# Binding the N-terminal strands of an actinomycete hydrolase

The binder covers a stretch of β-strand near the N-terminus of an alpha/beta-fold hydrolase from Actinomycetes, along with a neighbouring helix end. This surface mixes hydrophobic side chains, exposed backbone and arginines. All structures and effects on binding here come from computation, with nothing measured.

Target: MAEVPLILRGGAGRIVADVREPAMPATARGLVVLLHGGGQTRHSWSRAAETLAGDGWTTLTYDARGHGESDWAGDQDYSIERYIDDLECVLDQLGRGRPACVAGASLGGMTALMGLARRSDLTDRLVLVDITPRPHPAGIERIKRFMTAHLDGFETLAEAAEAVADYNPGKRRSGQQNLHRNVRLGADGRWRWHWDPAILPEGNEGQNPLVWPDEAVAAAKSVTVPTLLVAGGASDVVREDEVGEFLAVMPTARAVTLDGAGHMVVGDRNDAFVKAIRAFLDD

Starting binder, 86 residues: SLLDLDFPEELKKDIKKEVDEMIEEYMEEINNASPGERKKLLKKMVKKFKKAVKKLRKKYKGDEDFELAEASLIANQKHISKKVLG

Predicted starting complex, target first:
């Protein structure tokens, strides 16, 4: 599959993207957009995107503002509206029309959901990966605490590796995400996360969520396209209660739970995730 | 491809003529060559690539669309080089 790196325009600056075309362009089935979670990069999707391209899909992954190789927001605006603005800007530049599917993990899932509620023709299908309109609060808090605790970075790469392993043992086992894509060596000799700390501004933690749950529930009620929720069976963010509430709110949706996967579903169980999304896309 | 993006048509025409066609010709030859010949062909391609981009940079000095296109062209050339060298 031919992976094509592109530098695109976003609202905060440059957006770094990868486009994968199928081997037989005449048989292209449409566009699948894959949106990474908070603190991640487009590379979280690399294996899934490659497999989907092998199935005849054109795939798009990109680093959200403040993540990976994309520019940080100079005005420090990381509101959900700005993430949605970037998604629309990227799609307009690609000139491929309406995606057949937008799939998003965590932050990326909320971007896709709220984007579709804002613009009903954004995509033909929605995939939410281990996120629902009202996620389990303790899981969200654990993630925020981890990200906040390590804002000053690490003295050594080994310390960074240990922190990632302690937070999510499945990621160490999977070996699918290279540590150099998570941390950067700064001029001061410290290893820091690739993402902009302003994504977690002090005044917003515990009081102003990215999306208020009632707003996300309202958005979910407005969605009419086929929707798949892929939940990690070991997730502390999306448990059986959150799945049940989601299906009650969005009756057009289906849910699958992937045994042994935590919140980082694609990294933990890439093969099972890809099987689920392929079945959904073929439906 | 870069030419499918929403850029001015003159810019897309220049990129196609000065860069994309040249790379396509070299890649056809590289794909049919031995490993040692591939390295030689790649070095020639990169040299011509740099010359072509420099020519376009002069024509489009200060143009924001070109600056984005240039960044993509450089990223793609590095990607191609990595793929050829294994």
């Amino acid at each position: 599959m031919a992976e094509v790196p592109l530098i695109l325009r976003g609202g905060a600056g440059r957006i770094v993207a990868d486009v994968r075309e199928p081997a037989m362009p005449a048989t292209a089935r449409g566009l699948v957009v894959l949106l990474h979670g908070g603190g991640q990069t487009r590379h979280s999707w690399s294996r899934a995107a490659e497999t989907l391209a092998g199935d005849g899909w054109t795939t798009l992954t990109y680093d959200a503002r403040g993540h990976g190789e994309s520019d940080w927001a100079g005005d420090q605006d990381y509101s959900i509206e700005r993430y949605i603005d970037d998604l629309e800007c990227v799609l307009d530049q690609l000139g491929r029309g309406r995606p057949a599917c937008v799939a998003g993990a965590s932050l990326g899932g909320m971007t896709a959901l709220m984007g579709l509620a804002r613009r009903s023709d954004l995509t033909d299908r929605l995939v939410l990966v281990d996120i629902t309109p009202r996620p389990h609060p303790a899981g969200i808090e654990r993630i925020k605490r981890f990200m906040t605790a390590h804002l000053d970075g690490f003295e050594t790469l080994a310390e960074a590796a240990e922190a990632v392993a302690d937070y999510n043992p499945g990621k160490r086992r999977s070996g699918q995400q290279n540590l150099h894509r998570n941390v950067r060596l700064g001029a001061d000799g410290r290893w820091r996360w690739h993402w902009d700390p302003a994504i977690l501004p002090e005044g917003n933690e515990g009081q102003n969520p990215l999306v208020w749950p009632d707003e996300a529930v309202a958005a979910a009620k407005s969605v009419t396209v086929p929707t798949l929720l892929v939940a990690g069976g070991a997730s502390d963010v999306v448990r059986e209660d959150e799945v049940g509430e989601f299906l009650a709110v969005m009756p057009t949706a289906r849910a699958v739970t992937l045994d042994g996967a935590g919140h980082m579903v694609v990294g933990d169980r890439n093969d099972a995730f890809v099987k689920a999304i392929r079945a959904f896309l073929d439906d | 491809s870069l030419l499918d993006l929403d850029f001015p048509e003159e810019l897309k025409k220049d990129i196609k003529k000065e860069v994309d066609e040249m790379i396509e010709e070299y890649m056809e030859e590289i794909n049919n060559a031995s490993p040692g010949e591939r390295k030689k062909l790649l070095k020639k391609m990169v040299k011509k690539f740099k010359k072509a981009v420099k020519k376009l940079r002069k024509k489009y000095k200060g143009d924001e669309d070109f600056e984005l296109a240039e960044a993509s062209l450089i990223a793609n050339q590095k990607h191609i080089s990595k793929k050829v060298l294994g």

The binder's N-terminal loop meets target Leu6, Leu8, Gln93 and Leu94, while its third helix runs along the target from Glu3 to Arg9. Each step mutates the reference, meaning the best design so far, and is compared with it.

## The N-terminal loop and the third helix

S1V with L5A comes out about level in the prediction. Binder Leu5 rests against target Leu6, Leu8 and Leu94, whereas alanine only grazes Gln93 and Leu94. Meanwhile, the new Val1 reaches target Val4, Leu6 and Val19, so one hydrophobic contact may be compensating for another. Neither mutation is kept.

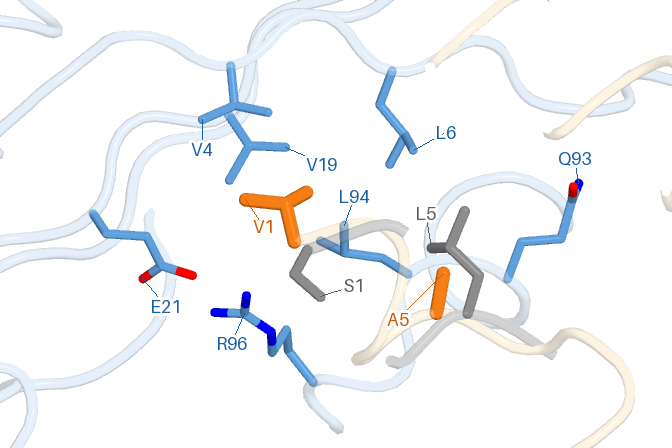
S1V and L5A near target Val4, Leu6, Val19 and Leu94, with old side chains gray, new ones orange and target residues blue. Dashes in these pictures mark polar contacts in a single prediction; the text goes by what most predictions agree on, which may be fewer bonds.

With L68Y, the design is more likely to bind, by the model. Leucine at this third-helix position touches target Arg9 and Arg14. Tyrosine keeps both and adds Ile7 and Leu8, and binder Glu64 now leans on Arg9 too. A flat ring probably suits this mix of aliphatic and arginine side chains. This becomes the reference.

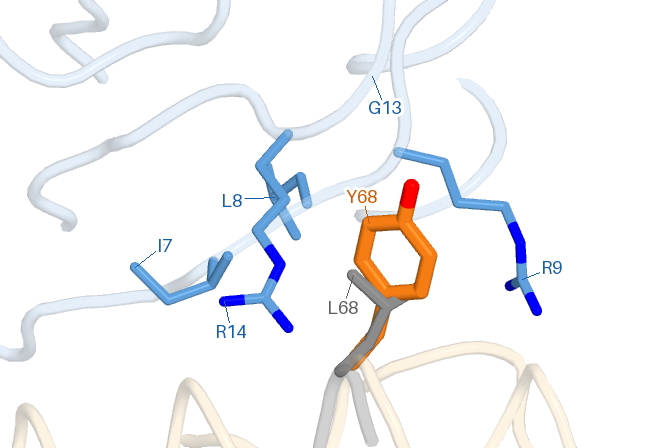
L68Y beside target Ile7, Leu8, Arg9 and Arg14.

D4Y makes no real difference to the prediction and is dropped. In the binder's loop, Asp4 forms a salt bridge with target Arg96 but sits near the like-charged Glu21. Tyrosine trades both interactions for contact with Leu6 and Arg96, apparently an even exchange.

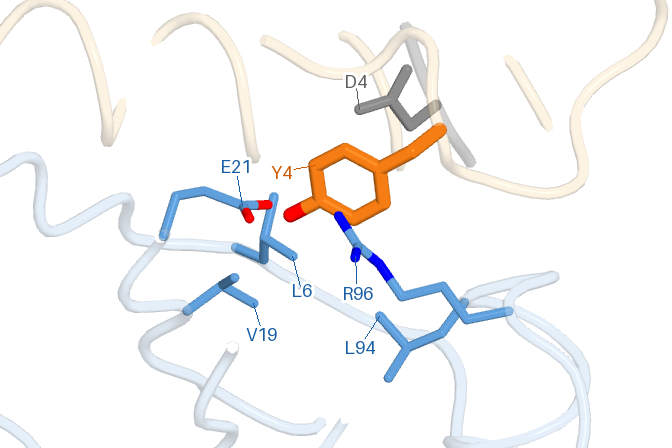
D4Y with target Leu6, Glu21 and Arg96.

L5H plus E64I falls far behind in the prediction, and the binder can no longer be placed with confidence. The pair puts a polar ring where Leu5 meets the target's leucines and removes Glu64's salt bridge to target Arg9. Either could be responsible.

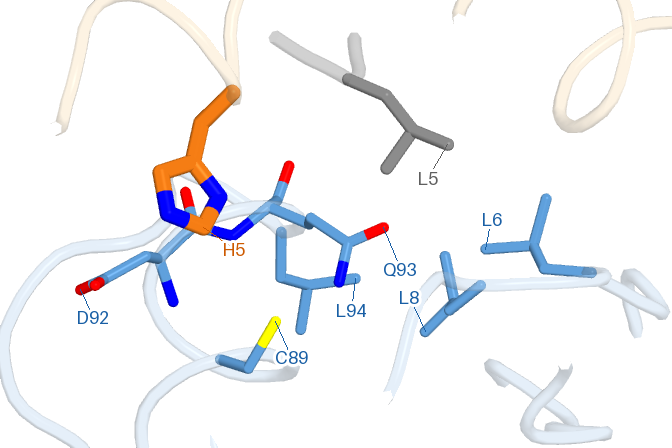
L5H laid onto the earlier pose, near target Leu6, Leu8 and Leu94.

Combining D4E and N76F leaves the design about as likely to bind, by the model. Glu4 has the same attraction to target Arg96 and repulsion from Glu21 as aspartate. On the third helix, Asn76 only brushes target Pro5, and phenylalanine does little more, skimming Val4 and Pro5. The reference stands.

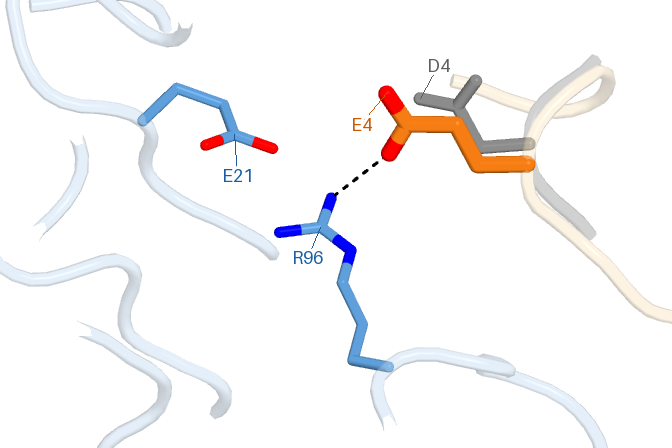
D4E with target Glu21 and Arg96.

L5N makes the binder far less likely to bind, by the model, and leaves no reliable pose. Asparagine is close to leucine in size, which points to polarity as the problem: target Leu6, Leu8 and Leu94 offer an amide no side-chain hydrogen bonds.

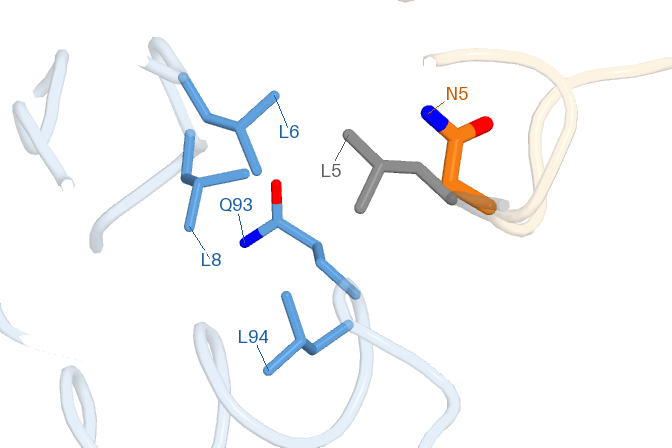
L5N laid onto the earlier pose, beside target Leu6, Leu8 and Leu94.

The prediction puts Y68Q far behind, again with an uncertain placement. Tyr68 spans target Ile7, Leu8, Arg9 and Arg14, and a flexible, polar glutamine presumably cannot supply the nonpolar surface that either tyrosine or leucine does.

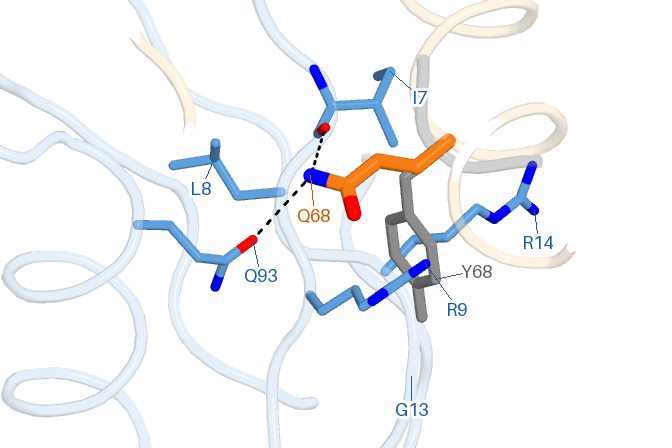
Y68Q with target Ile7, Leu8, Arg9 and Arg14.

## Along the strand, from Val4 to Arg9

K61P together with N76Q comes out ahead in the prediction. Binder position 61 is in a loop and has no persistent target contact as either residue. Gln76, one methylene longer than asparagine, settles against target Val4 and Pro5 and hydrogen-bonds to the Pro5 backbone. That is a plausible source of the gain, though an effect of proline on the loop cannot be excluded. Both mutations enter the reference.

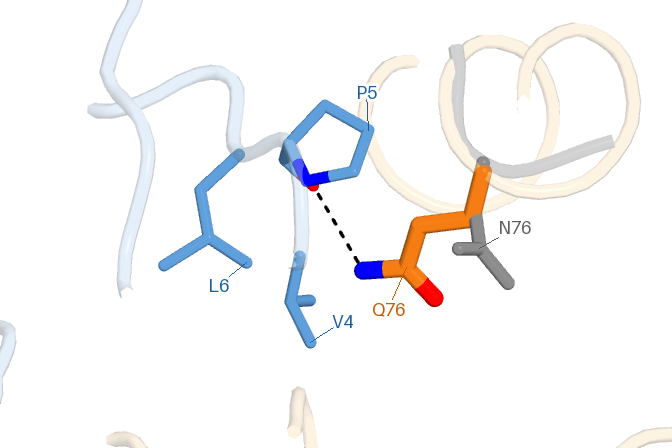
N76Q beside target Val4, Pro5 and Leu6.

E64A with Y68L is less likely to bind, by the model. Alanine gives up Glu64's packing and salt bridge with target Arg9, while Leu68 holds Ile7 and Arg9 but loses Leu8 and Arg14. Both changes thin out the same patch, so their shares cannot be separated.

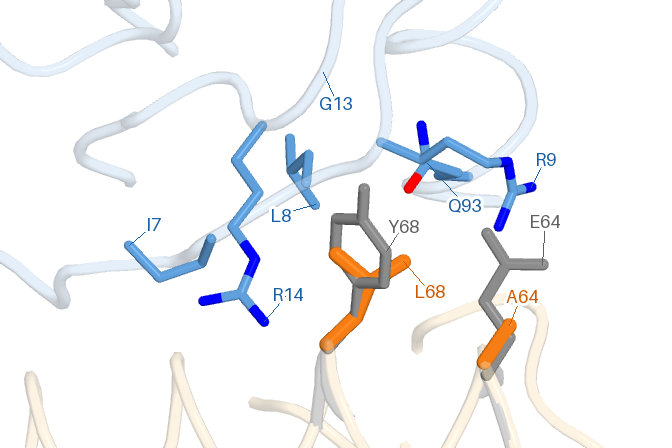
E64A and Y68L around target Ile7, Leu8, Arg9 and Arg14.

L5E drops far behind in the prediction, with no dependable binding pose. Leu5 in the current reference lies against target Leu6 and Leu94. Burying a carboxylate there would mean stripping off its water with little in return, which fits the asparagine result.

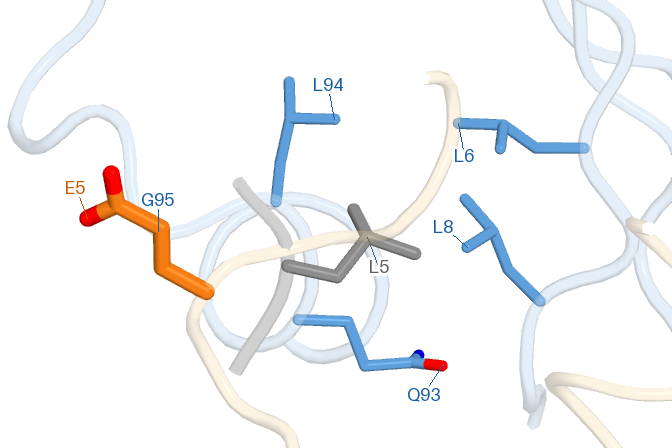
L5E laid onto the earlier pose, near target Leu6, Leu8 and Leu94.

Pairing S1N with Y68L also leaves the design behind in the prediction. Binder Ser1 has no lasting contact, and asparagine only just reaches target Glu21 and Arg96. Leu68 loses Arg14, and Glu64, though unmutated, lets go of Arg9. This suggests that the tyrosine helps organize the contacts around it.

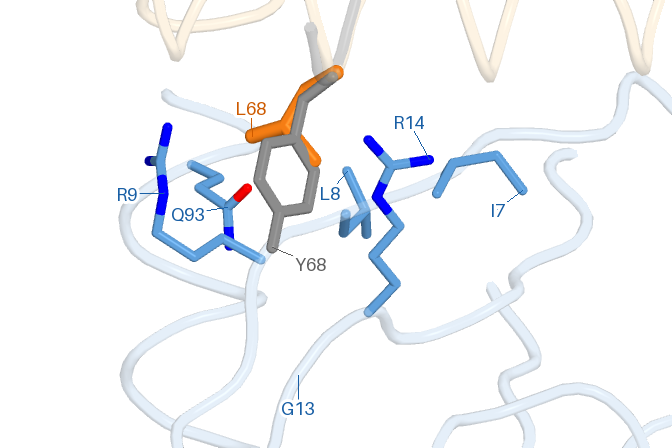
Y68L with target Ile7, Leu8, Arg9 and Arg14.

## The middle of the helix face

With S72Y and A75L, the binder is much less likely to bind, by the model, and its position becomes uncertain. Binder Ser72 touches target Leu6 and hydrogen-bonds to the Ile7 backbone, while Ala75 sits on Pro5. Both small residues face the strand directly, so larger ones may hold the helix away from it.

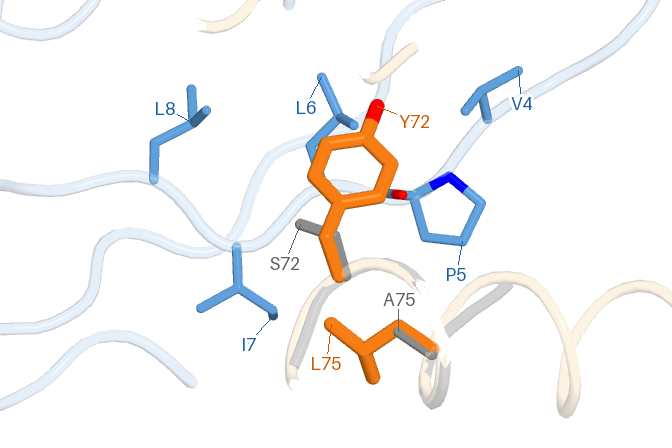
S72Y and A75L laid onto the earlier pose, along target Pro5, Leu6 and Ile7.

L5H and S72F together finish far behind in the prediction, with no trustworthy pose. Histidine again brings polarity to target Leu6 and Leu94, and phenylalanine replaces Ser72's hydrogen-bonding hydroxyl with bulk. Since L5H appears in another heavily penalized pair, this step says little about position 72 alone.

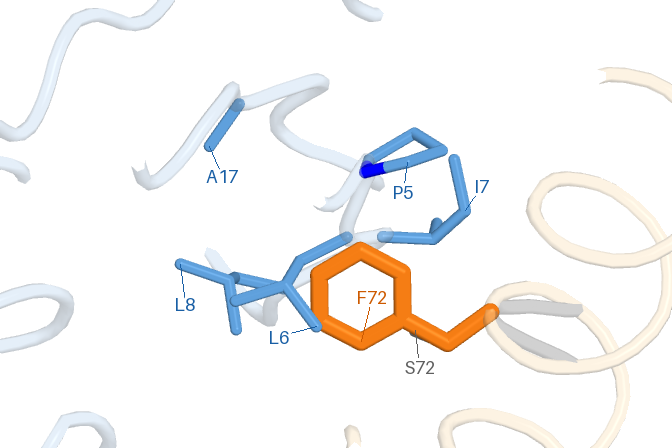
S72F laid onto the earlier pose, near target Leu6, Ile7 and Leu8.

D4S with A75Y is less likely to bind, by the model. Ser4 gives up the salt bridge, keeping only faint contact with target Leu94 and Arg96. Tyr75 extends beyond Pro5 to Ile7, Val16 and Glu69, and hydrogen-bonds to Arg42 and Glu69. However, binder Ser72 comes off Leu6 and Gln76 comes off Val4, so the extra reach may cost the helix its close fit.

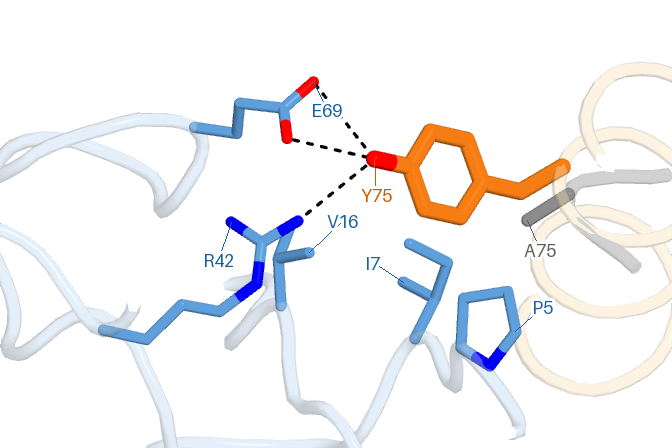
A75Y with target Pro5, Ile7, Val16, Arg42 and Glu69.

On its own, A75F lands far behind in the prediction. The ring touches target Pro5, Ile7 and Val16, but the same Ser72 and Gln76 contacts disappear. Bulk at position 75 thus seems to disturb the helix's seating. Tyrosine's hydrogen bonds may have softened that penalty, although it came with a second mutation.

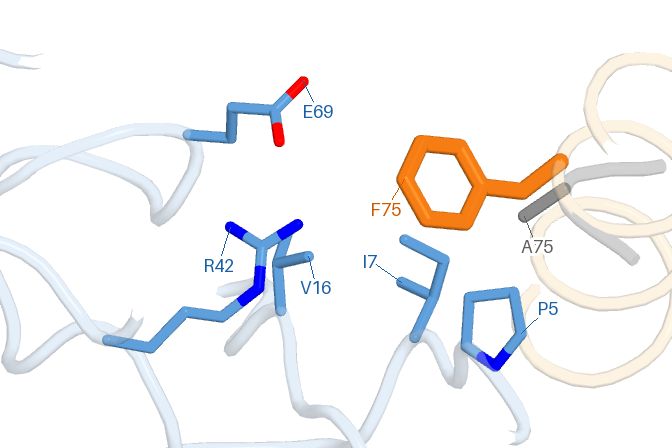
A75F with target Pro5, Ile7 and Val16.

## The target's helix end

D6N comes out ahead in the prediction and is kept. Binder Asp6 already rests on target Gln93 and shares a backbone-to-backbone hydrogen bond with it. Asparagine preserves both and adds a hydrogen bond to the backbone of Asp92. Helix C-termini expose carbonyl oxygens, and an amide can donate to these where a carboxylate cannot, which likely explains the gain.

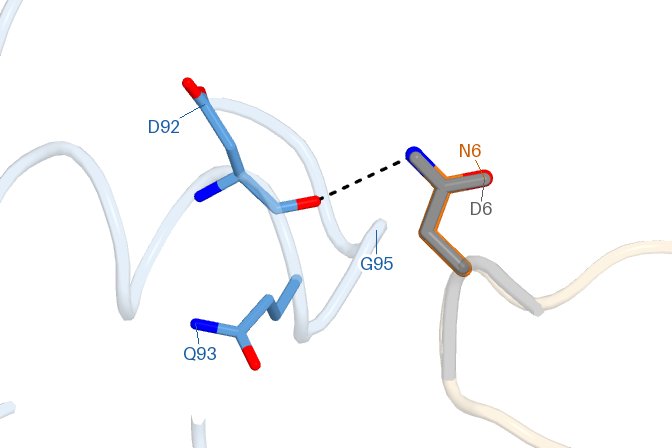
D6N beside target Asp92, Gln93 and Gly95.

## The whole interface

The best design carries D6N, K61P, L68Y and N76Q. By the model, it is far more likely to bind than the starting binder, and its interface is predicted with confidence.

Final binder: SLLDLNFPEELKKDIKKEVDEMIEEYMEEINNASPGERKKLLKKMVKKFKKAVKKLRKKYPGDEDFEYAEASLIAQQKHISKKVLG

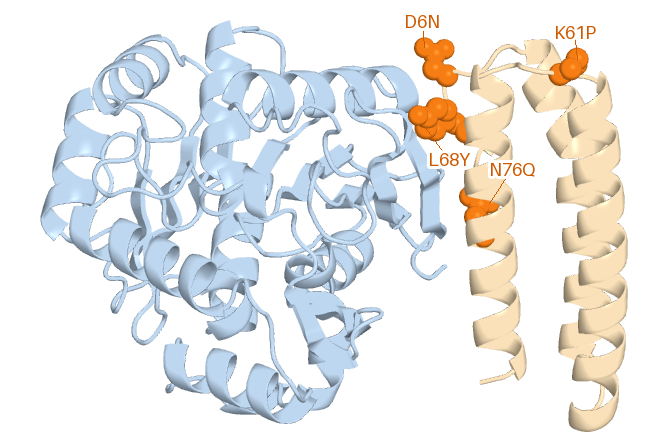
The final complex, with the target pale blue, the binder pale orange and side chains that differ from the start as orange spheres.

In the binder's loop, the predictions favor leucine at position 5, against target Leu6 and Leu94, and asparagine at 6 for the Asp92 backbone. Position 4 is more forgiving, accepting an acid or tyrosine.

On the third helix, they favor tyrosine at 68 across target Ile7, Leu8, Arg9 and Arg14, with Glu64 and Asp65 pairing with Arg9. Small Ser72 and Ala75 appear to let the helix lie close, so that Ser72, Gln76 and His79 can hydrogen-bond to the target backbone at Ile7, Pro5 and Glu3, respectively.

They argue against polar or charged residues at 5, a smaller side chain at 68 and an aromatic ring at 75, even one that adds contacts. Bulk at 72 also looks risky, though it is only tested alongside other mutations.